Target, a transposase IS200-like domain-containing protein from Clostridium: MSNSGRLKSQTGMYHVIIKSHSHFNLFEKENDKIKFLRLLKYYQKKFQFSLYCYCLMDNHGHFLINEQNSNISIIFRDVNRMYSNYLHNRYSSYGPSFKNRFKSIPVESDSYLIQLSVYIHNNPRKILRFRNSPEKYQFSSLATYLNLKDDYFKILDTKKILKYFGNTDKMAIANYRQKMELDIT

Starting binder: NELEKEVEKAFERAEELLERRLAKAKNLDEMLATVDGVGIKLQDNLADVMDEASDDDDEDAEARDNEILEEVLEKVKKNKKKVIKEYKQ

Here is the predicted structure of the unmutated complex.
């Protein structure tokens, strides 16, 4: 048993996945996703982690994060605890508590980081309305990457990834769009 | 058991997906990105399987889950080496 806890990243970078129980949506309304992002920003100020991209779907969320000088387990323990309290208050005694249901998977190279960002940003294509326009999905970081929308929550560091795609915003955006098309089947 | 069976299914489907996507890749860079992308999708699918199988605070489940996720990372490394070797031939 060489690993008795969460896998540790040598780079501090992680793919974080949060899930609800199978019969319970993580986010019932759009305001629930807004609340989660506000909580994430609040704890970003406290813990000083970097957020590179995200996507919040109704039953799961994906995040690409560098813990920096903090700890990924503490960050998401606190965020998920406060979100669980919010759910109980808003929806009363509906369903099991939402806590400690996340995975953190190390990201050890920029190549994998790039590919993961493309995966996360392509998730809205699973919704028929967004199949050909994932950038129109409100609750992912993609529109901010493409300069279609400001970072409303001021939580993103998009340059960490976009620096690999060109020296100008126009070039980086065009190349990133091309990379996203190569990831789809 | 049920977890091992579902994990095996997830790895098998990932192998099938990898084969299909590699057939479409046009150069080494695309092949390597494909290996990474399939590995990422496998990790996401396994996260579902592991969450269905365990309680949040089970330390034995956490160690088990870590072994499974490490297996994916090792598989990705091996597949990248295999792709590089085959491309150069």
């Amino acid at each position: 048993m060489s690993n008795s806890g969460r896998l540790k990243s040598q780079t501090g970078m992680y793919h974080v996945i949060i899930k609800s129980h199978s019969h319970f949506n993580l986010f019932e309304k759009e305001n629930d996703k807004i609340k989660f992002l506000r909580l994430l920003k609040y704890y970003q100020k406290k813990f000083q982690f970097s957020l590179y991209c995200y996507c919040l779907m109704d039953n799961h969320g994906h995040f690409l994060i560098n813990e920096q000088n903090s700890n990924i387990s503490i960050i998401f323990r606190d965020v998920n605890r406060m979100y669980s309290n919010y759910l109980h208050n808003r929806y009363s005694s509906y369903g099991p508590s939402f806590k400690n249901r996340f995975k953190s998977i190390p990201v050890e190279s920029d190549s994998y980081l790039i590919q993961l960002s493309v995966y996360i940003h392509n998730n809205p294509r699973k919704i028929l309305r967004f199949r050909n326009s994932p950038e129109k999905y409100q609750f992912s970081s993609l529109a901010t990457y493409l300069n279609l929308k400001d970072d409303y929550f001021k939580i993103l560091d998009t340059k960490k990834i976009l620096k690999y795609f060109g020296n100008t915003d126009k070039m980086a955006i065009a190349n990133y769009r091309q990379k996203m098309e190569l990831d789809i089947t | 058991n049920e977890l091992e069976k579902e994990v095996e299914k997830a790895f098998e489907r990932a192998e099938e997906l990898l084969e299909r996507r590699l057939a479409k890749a046009k150069n080494l860079d695309e092949m390597l990105a494909t290996v990474d992308g399939v590995g990422i999708k496998l990790q996401d699918n396994l996260a579902d399987v592991m969450d269905e199988a365990s309680d949040d605070d089970d330390e034995d489940a956490e160690a088990r889950d870590n072994e499974i996720l490490e297996e994916v990372l090792e598989k990705v490394k091996k597949n990248k080496k295999k792709v590089i070797k085959e491309y150069k031939q």

All structures here were modeled, so every effect on binding is a prediction, not a measurement.

## Trial 1

Four binder mutations were combined: R to K at position 21, D to Y at 44, D to E at 56 and E to A at 70. In that order, the old residues touched target T185, H62 and Y119, R101, and L7.

The variant ranked lower than the start. Y44 reached target H15 but lacked the aspartate's hydrogen bond to Y119, while E56 traded the R101 salt bridge for a hydrogen bond to H21. Either loss may have mattered.

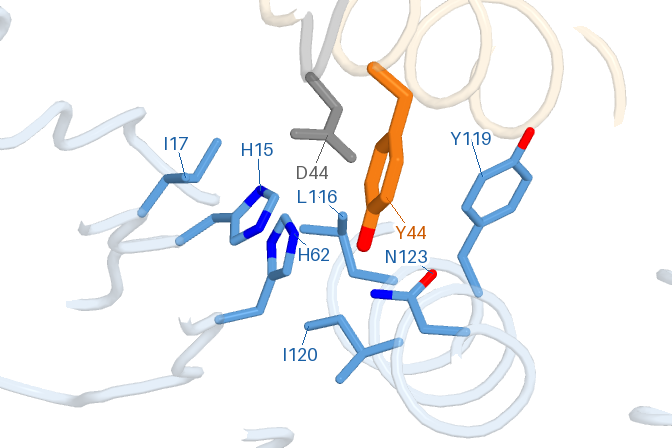
D to Y at 44 near target H62 and Y119, with old side chains gray, new ones orange and target residues blue. Each close-up shows one of several predicted models, with close polar atoms joined by dashes; the text counts only contacts that most of the models share.

## Trial 2

The mutations were I to A at position 40, Q to L at 43, A to M at 47 and E to K at 70. Binder I40 lay against target Y112, Q115, L116 and Y119, and Q43 hydrogen-bonded to Y112. A47 grazed I17 and K103, and E70 touched L7.

Predicted binding was much weaker. The binder shifted, and although M47 pressed against target I17 and K103, A40 kept little of isoleucine's contact, probably leaving a hydrophobic patch underfilled.

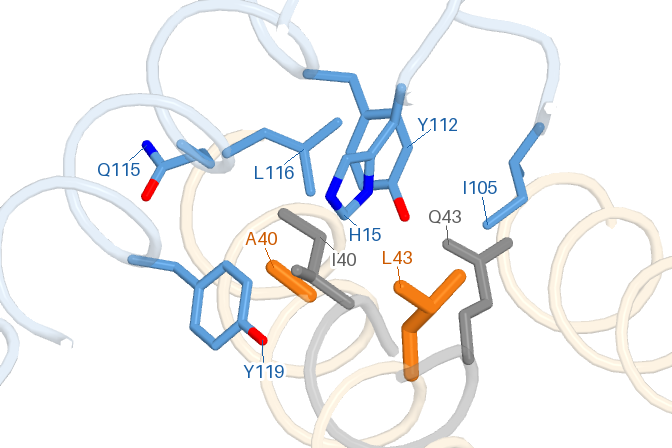
I to A at 40 and Q to L at 43, near target Y112 and L116.

## Trial 3

Q to N at position 43 accompanied D to T at 51. Binder Q43 touched target I105 and Y112, while D51 bonded to the R101 backbone and formed a salt bridge with K103.

The pair ranked far lower, with no reliable placement on the target. Losing the charge at 51 or shortening the amide at 43 could have been responsible.

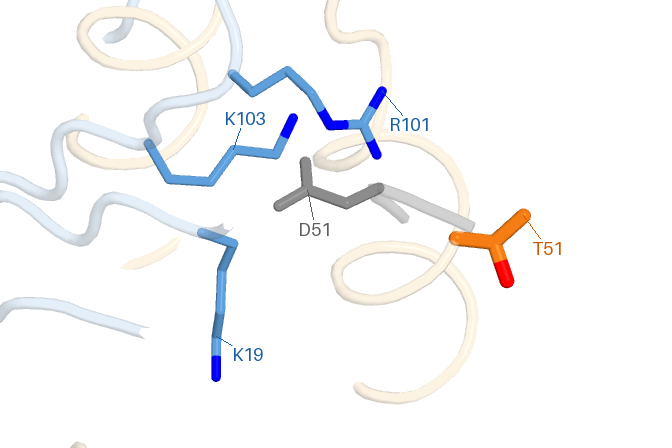
D to T at 51, overlaid on the earlier pose, near target R101 and K103.

## Trial 4

This trial paired D to E at position 56 with L to F at 73. Binder D56 formed a salt bridge with target R101, whereas L73 had no consistent partner.

The variant was predicted to bind more tightly and became the working design. F73 reached target P106, and E56 hydrogen-bonded to the N100 backbone. An aromatic ring against proline plausibly added useful nonpolar contact, though neither mutation was tested alone.

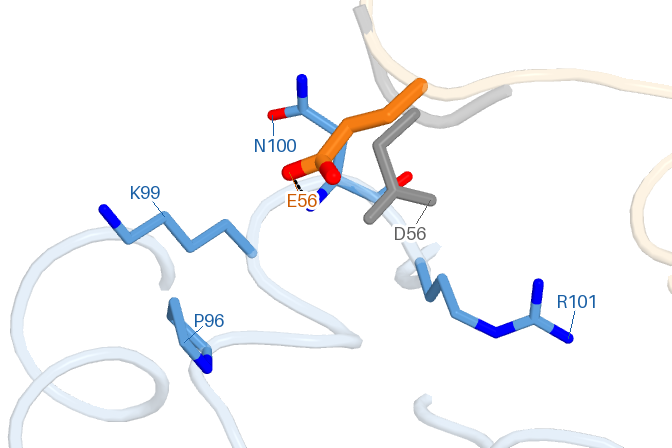
D to E at 56, near target N100 and R101.

## Trial 5

The mutations were R to V at position 21, Q to R at 43, A to V at 47 and E to D at 56. The outgoing residues touched, respectively, target I184, I105 and Y112, I17 and K103 (lightly), and N100.

The set ranked lower than the working design. Yet R43 added a hydrogen bond to target H15, and V47 sat more fully against I17 and K103. The contacts did not explain the decline.

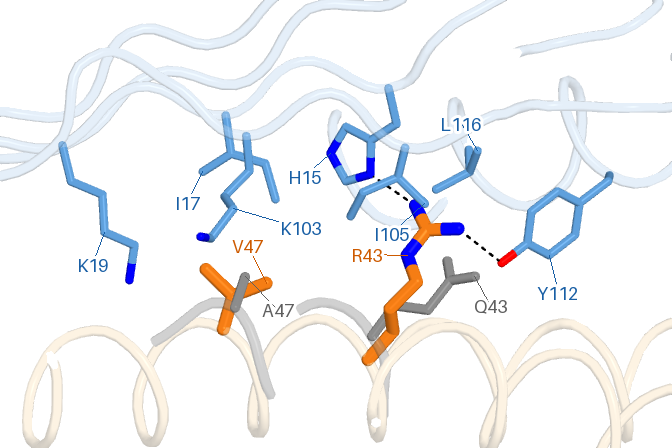
Q to R at 43 and A to V at 47, near target H15, I17 and Y112.

## Trial 6

I to F at position 40 and Q to F at 43 came with E to D at both 56 and 62. Binder I40 and Q43 shared target Y112, E56 bonded to N100, and E62 brushed S4 and G5.

The combination was predicted to be strongly deleterious. F40 retained isoleucine's partners, but F43 lost target Y112 and D56 lost N100. Two rings one helical turn apart may have fitted poorly.

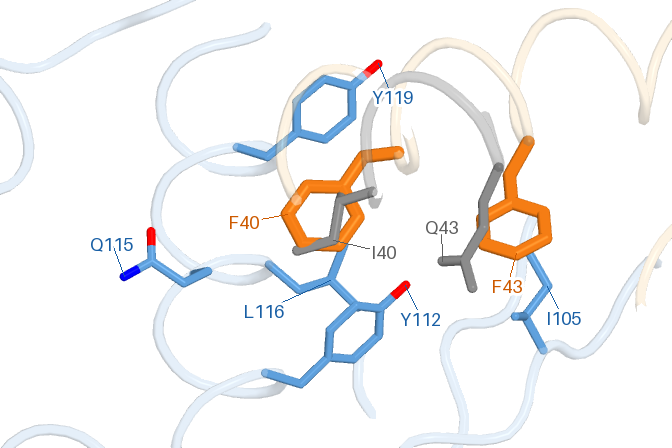
I to F at 40 and Q to F at 43, near target I105, Y112 and Y119.

## Trial 7

I to Q at position 40 was joined by A to L at 47. Binder I40 covered the patch around target L116, and A47 lay just beside I17 and K103.

The variant ranked far lower and could not be placed with confidence. A polar amide probably suited the patch poorly, and leucine may have been too large at 47.

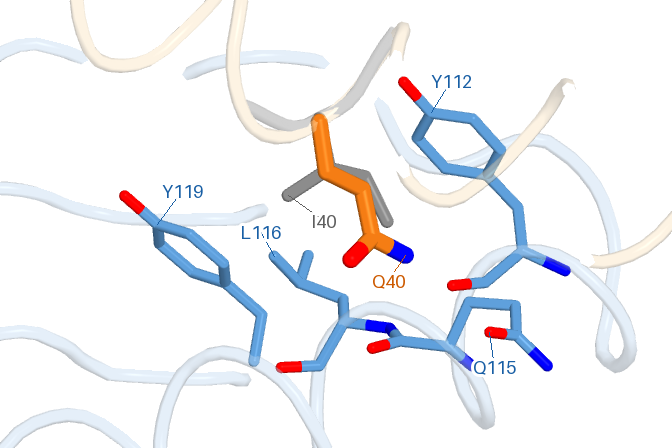
I to Q at 40, overlaid on the earlier pose, near target Y112, L116 and Y119.

## Trial 8

The mutations were K to Y at position 41, D to Y at 57, N to Q at 66 and E to I at 70. Binder K41 touched target Y119, D57 and N66 hydrogen-bonded to N100 and the G5 backbone respectively, and E70 touched L7.

The net effect was predicted to be neutral, and the working design stayed. Both tyrosines made only glancing contact, while Q66 and I70 still met target L7. The lost hydrogen bonds seemed dispensable, or were offset elsewhere.

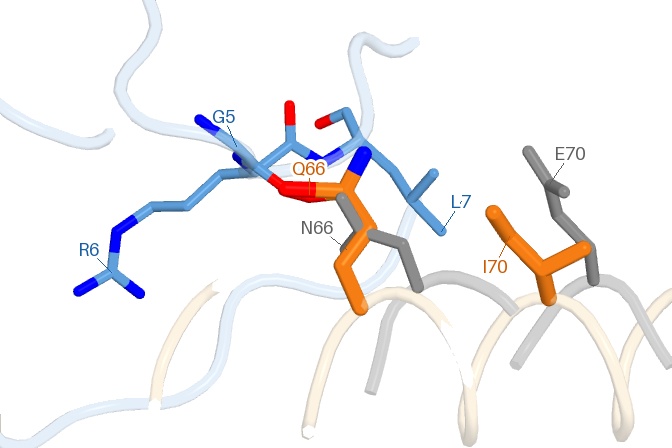
N to Q at 66 and E to I at 70, near target G5 and L7.

## Trial 9

N to K at position 66 was paired with E to I at 70. Both old residues touched target L7, and N66 also bonded to the G5 backbone.

The ranking hardly moved, so neither was kept. Both replacements rested on target L7 and the G5 bond disappeared, suggesting that this loop accepted varied side chains.

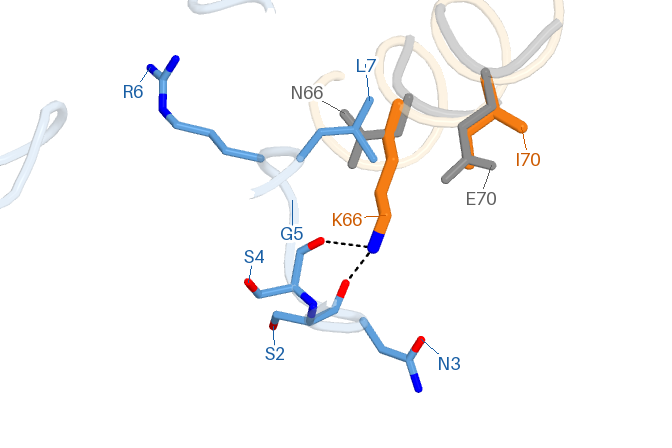
N to K at 66 and E to I at 70, near target G5 and L7.

## Trial 10

This trial combined A to Y at position 47, D to I at 57, N to Y at 66 and E to V at 70. Binder A47 skimmed target I17 and K103, D57 bonded to N100, and N66 and E70 met L7.

The variant was predicted to bind much more weakly. Y47 extended to target I105, I57 lay against N100 and R101, and V70 lost L7. Bulk at 47 was a likely culprit, since the methionine and leucine variants had also fallen sharply.

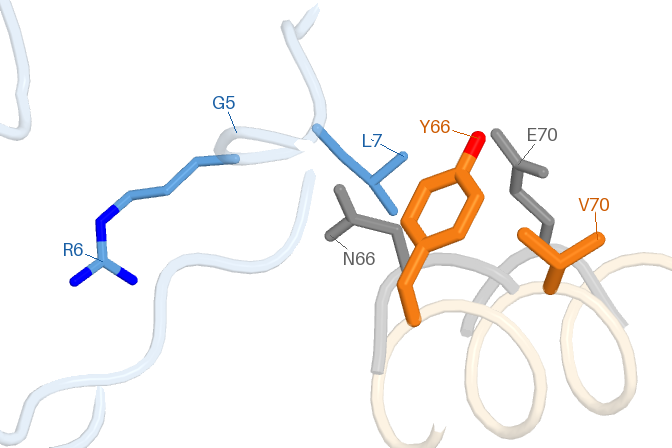
N to Y at 66 and E to V at 70, near target G5 and L7.

## Trial 11

Q to L at position 43 came with L to S at 69. Both old residues touched target I105, with Q43 also bonding to Y112 and L69 meeting L7.

The pair ranked about level and was not adopted. L43 kept only target I105, and S69 made little contact. New bonds from binder E62 to the target R6 backbone and from binder D65 to target R101 may have compensated.

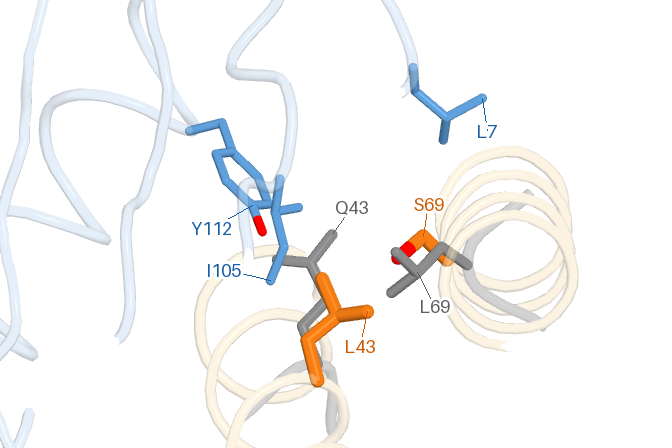
Q to L at 43 and L to S at 69, near target L7, I105 and Y112.

## Trial 12

The mutations were D to G at position 36 and I to A at 40. Binder D36 hydrogen-bonded to target S111 and shared Y112 and Q115 with I40.

Predicted binding weakened sharply, and no dependable pose emerged. Trimming both side chains probably removed the main hold on this target helix, and glycine may also have loosened the binder's own helix.

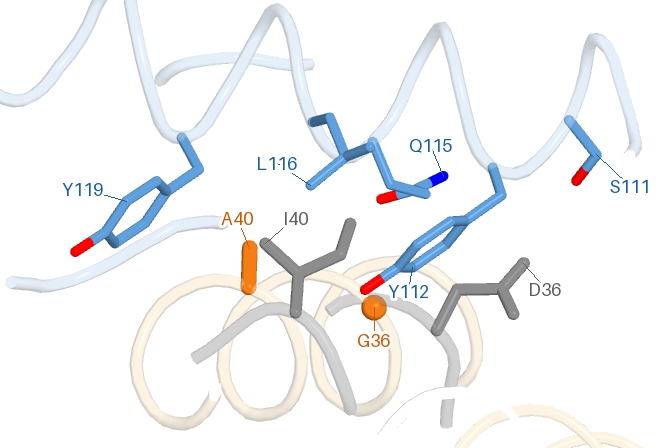
D to G at 36 and I to A at 40, near target S111, Y112 and Q115.

## Trial 13

The mutations were R to K at position 21, K to A at 41, A to V at 47 and L to F at 69. The old residues touched, in order, target I184, Y119, I17 and K103 (lightly), and L7 and I105.

The variant ranked higher and became the working design. K21 hydrogen-bonded to the target D183 backbone, V47 nestled against I17, K19 and K103, and F69 kept leucine's partners. A41 barely reached Y119, and E56 lost N100. Fuller nonpolar packing may have helped, but K21 and V47 had each appeared in a lower-ranked set, so no single mutation could be credited.

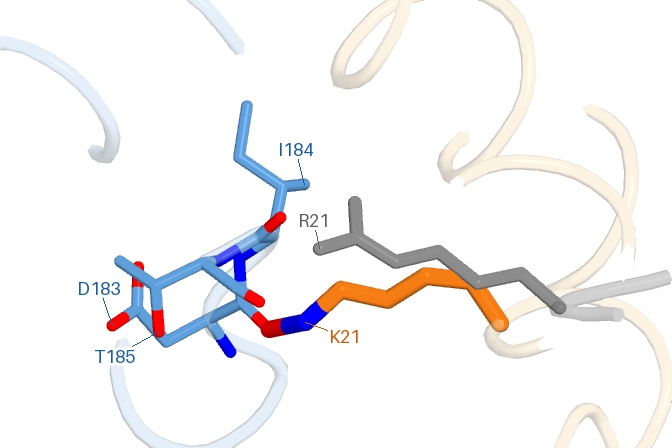
R to K at 21, near target D183, I184 and T185.

## Trial 14

K to Y at position 21 accompanied D to N at 65. Binder K21 bonded to the target D183 backbone, and D65 formed a salt bridge with K103.

The changes were predicted to be neutral together and were left out. Y21 kept the backbone bond and lay along target L182 to I184, possibly offsetting the salt bridge that uncharged N65 could not make.

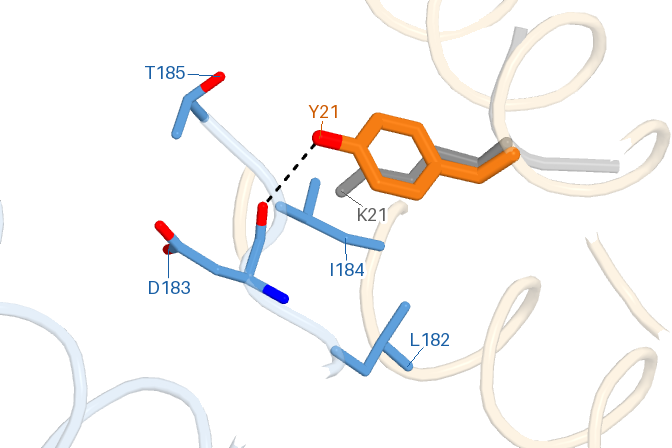
K to Y at 21, near target L182, D183 and I184.

## Trial 15

A to P at position 33 was combined with G to R at 37. Binder A33 rested on target Q115, which G37 only grazed.

The variant ranked lower. R37 formed a salt bridge with target D183 but approached the positive K179, and the hydrogen bonds from binder K21 and D36 vanished. Charge repulsion, or proline disturbing the helix, may have outweighed the gain.

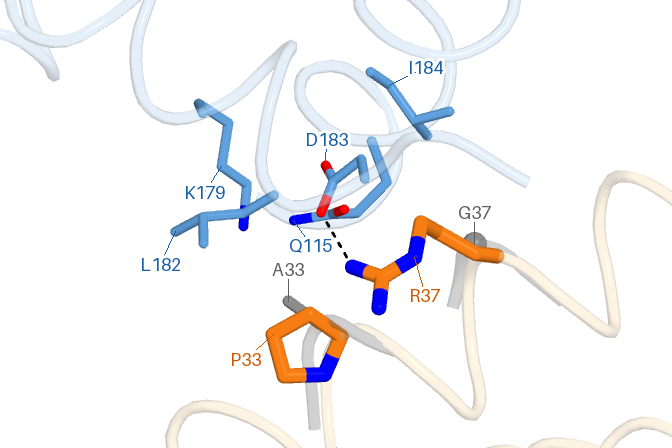
A to P at 33 and G to R at 37, near target Q115, K179 and D183.

## What the predictions favor

The best design, from trial 13, ranked far above the start and carried K21, A41, V47, E56, F69 and F73: NELEKEVEKAFERAEELLERKLAKAKNLDEMLATVDGVGIALQDNLVDVMDEASDEDDEDAEARDNEIFEEVFEKVKKNKKKVIKEYKQ

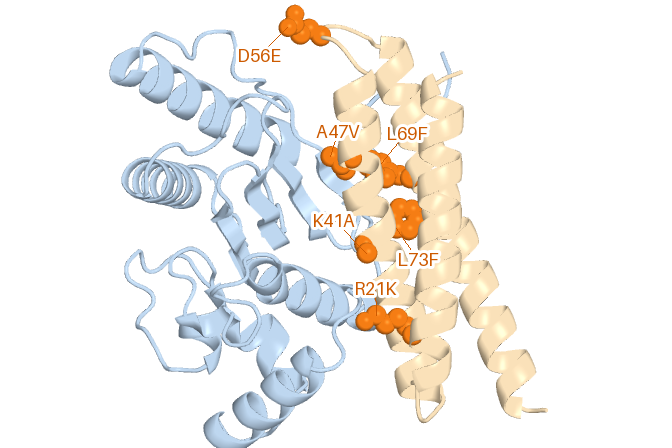
The final complex, with the target pale blue, the binder pale orange and side chains that differ from the start as orange spheres.

The predictions favor isoleucine at binder position 40, against target Y112, Q115, L116 and Y119, with D36 bonding to S111 nearby. Every variant replacing I40 ranked far lower, though always with other mutations present. They also favor a small nonpolar residue such as valine at 47, over target I17, and support phenylalanines at 69 and 73, along L7, I105 and P106.

Acidic residues at binder positions 44, 48 and 51 appear worth keeping opposite target K19 and K103. Position 21 suits lysine or tyrosine bonding to the D183 backbone, while 41, 65, 66 and 70 seem more tolerant. Position 43 accepted glutamine or, in one setting, leucine. The predictions argue against large side chains at 47, stripping 36 and 40, and pairing proline at 33 with arginine at 37.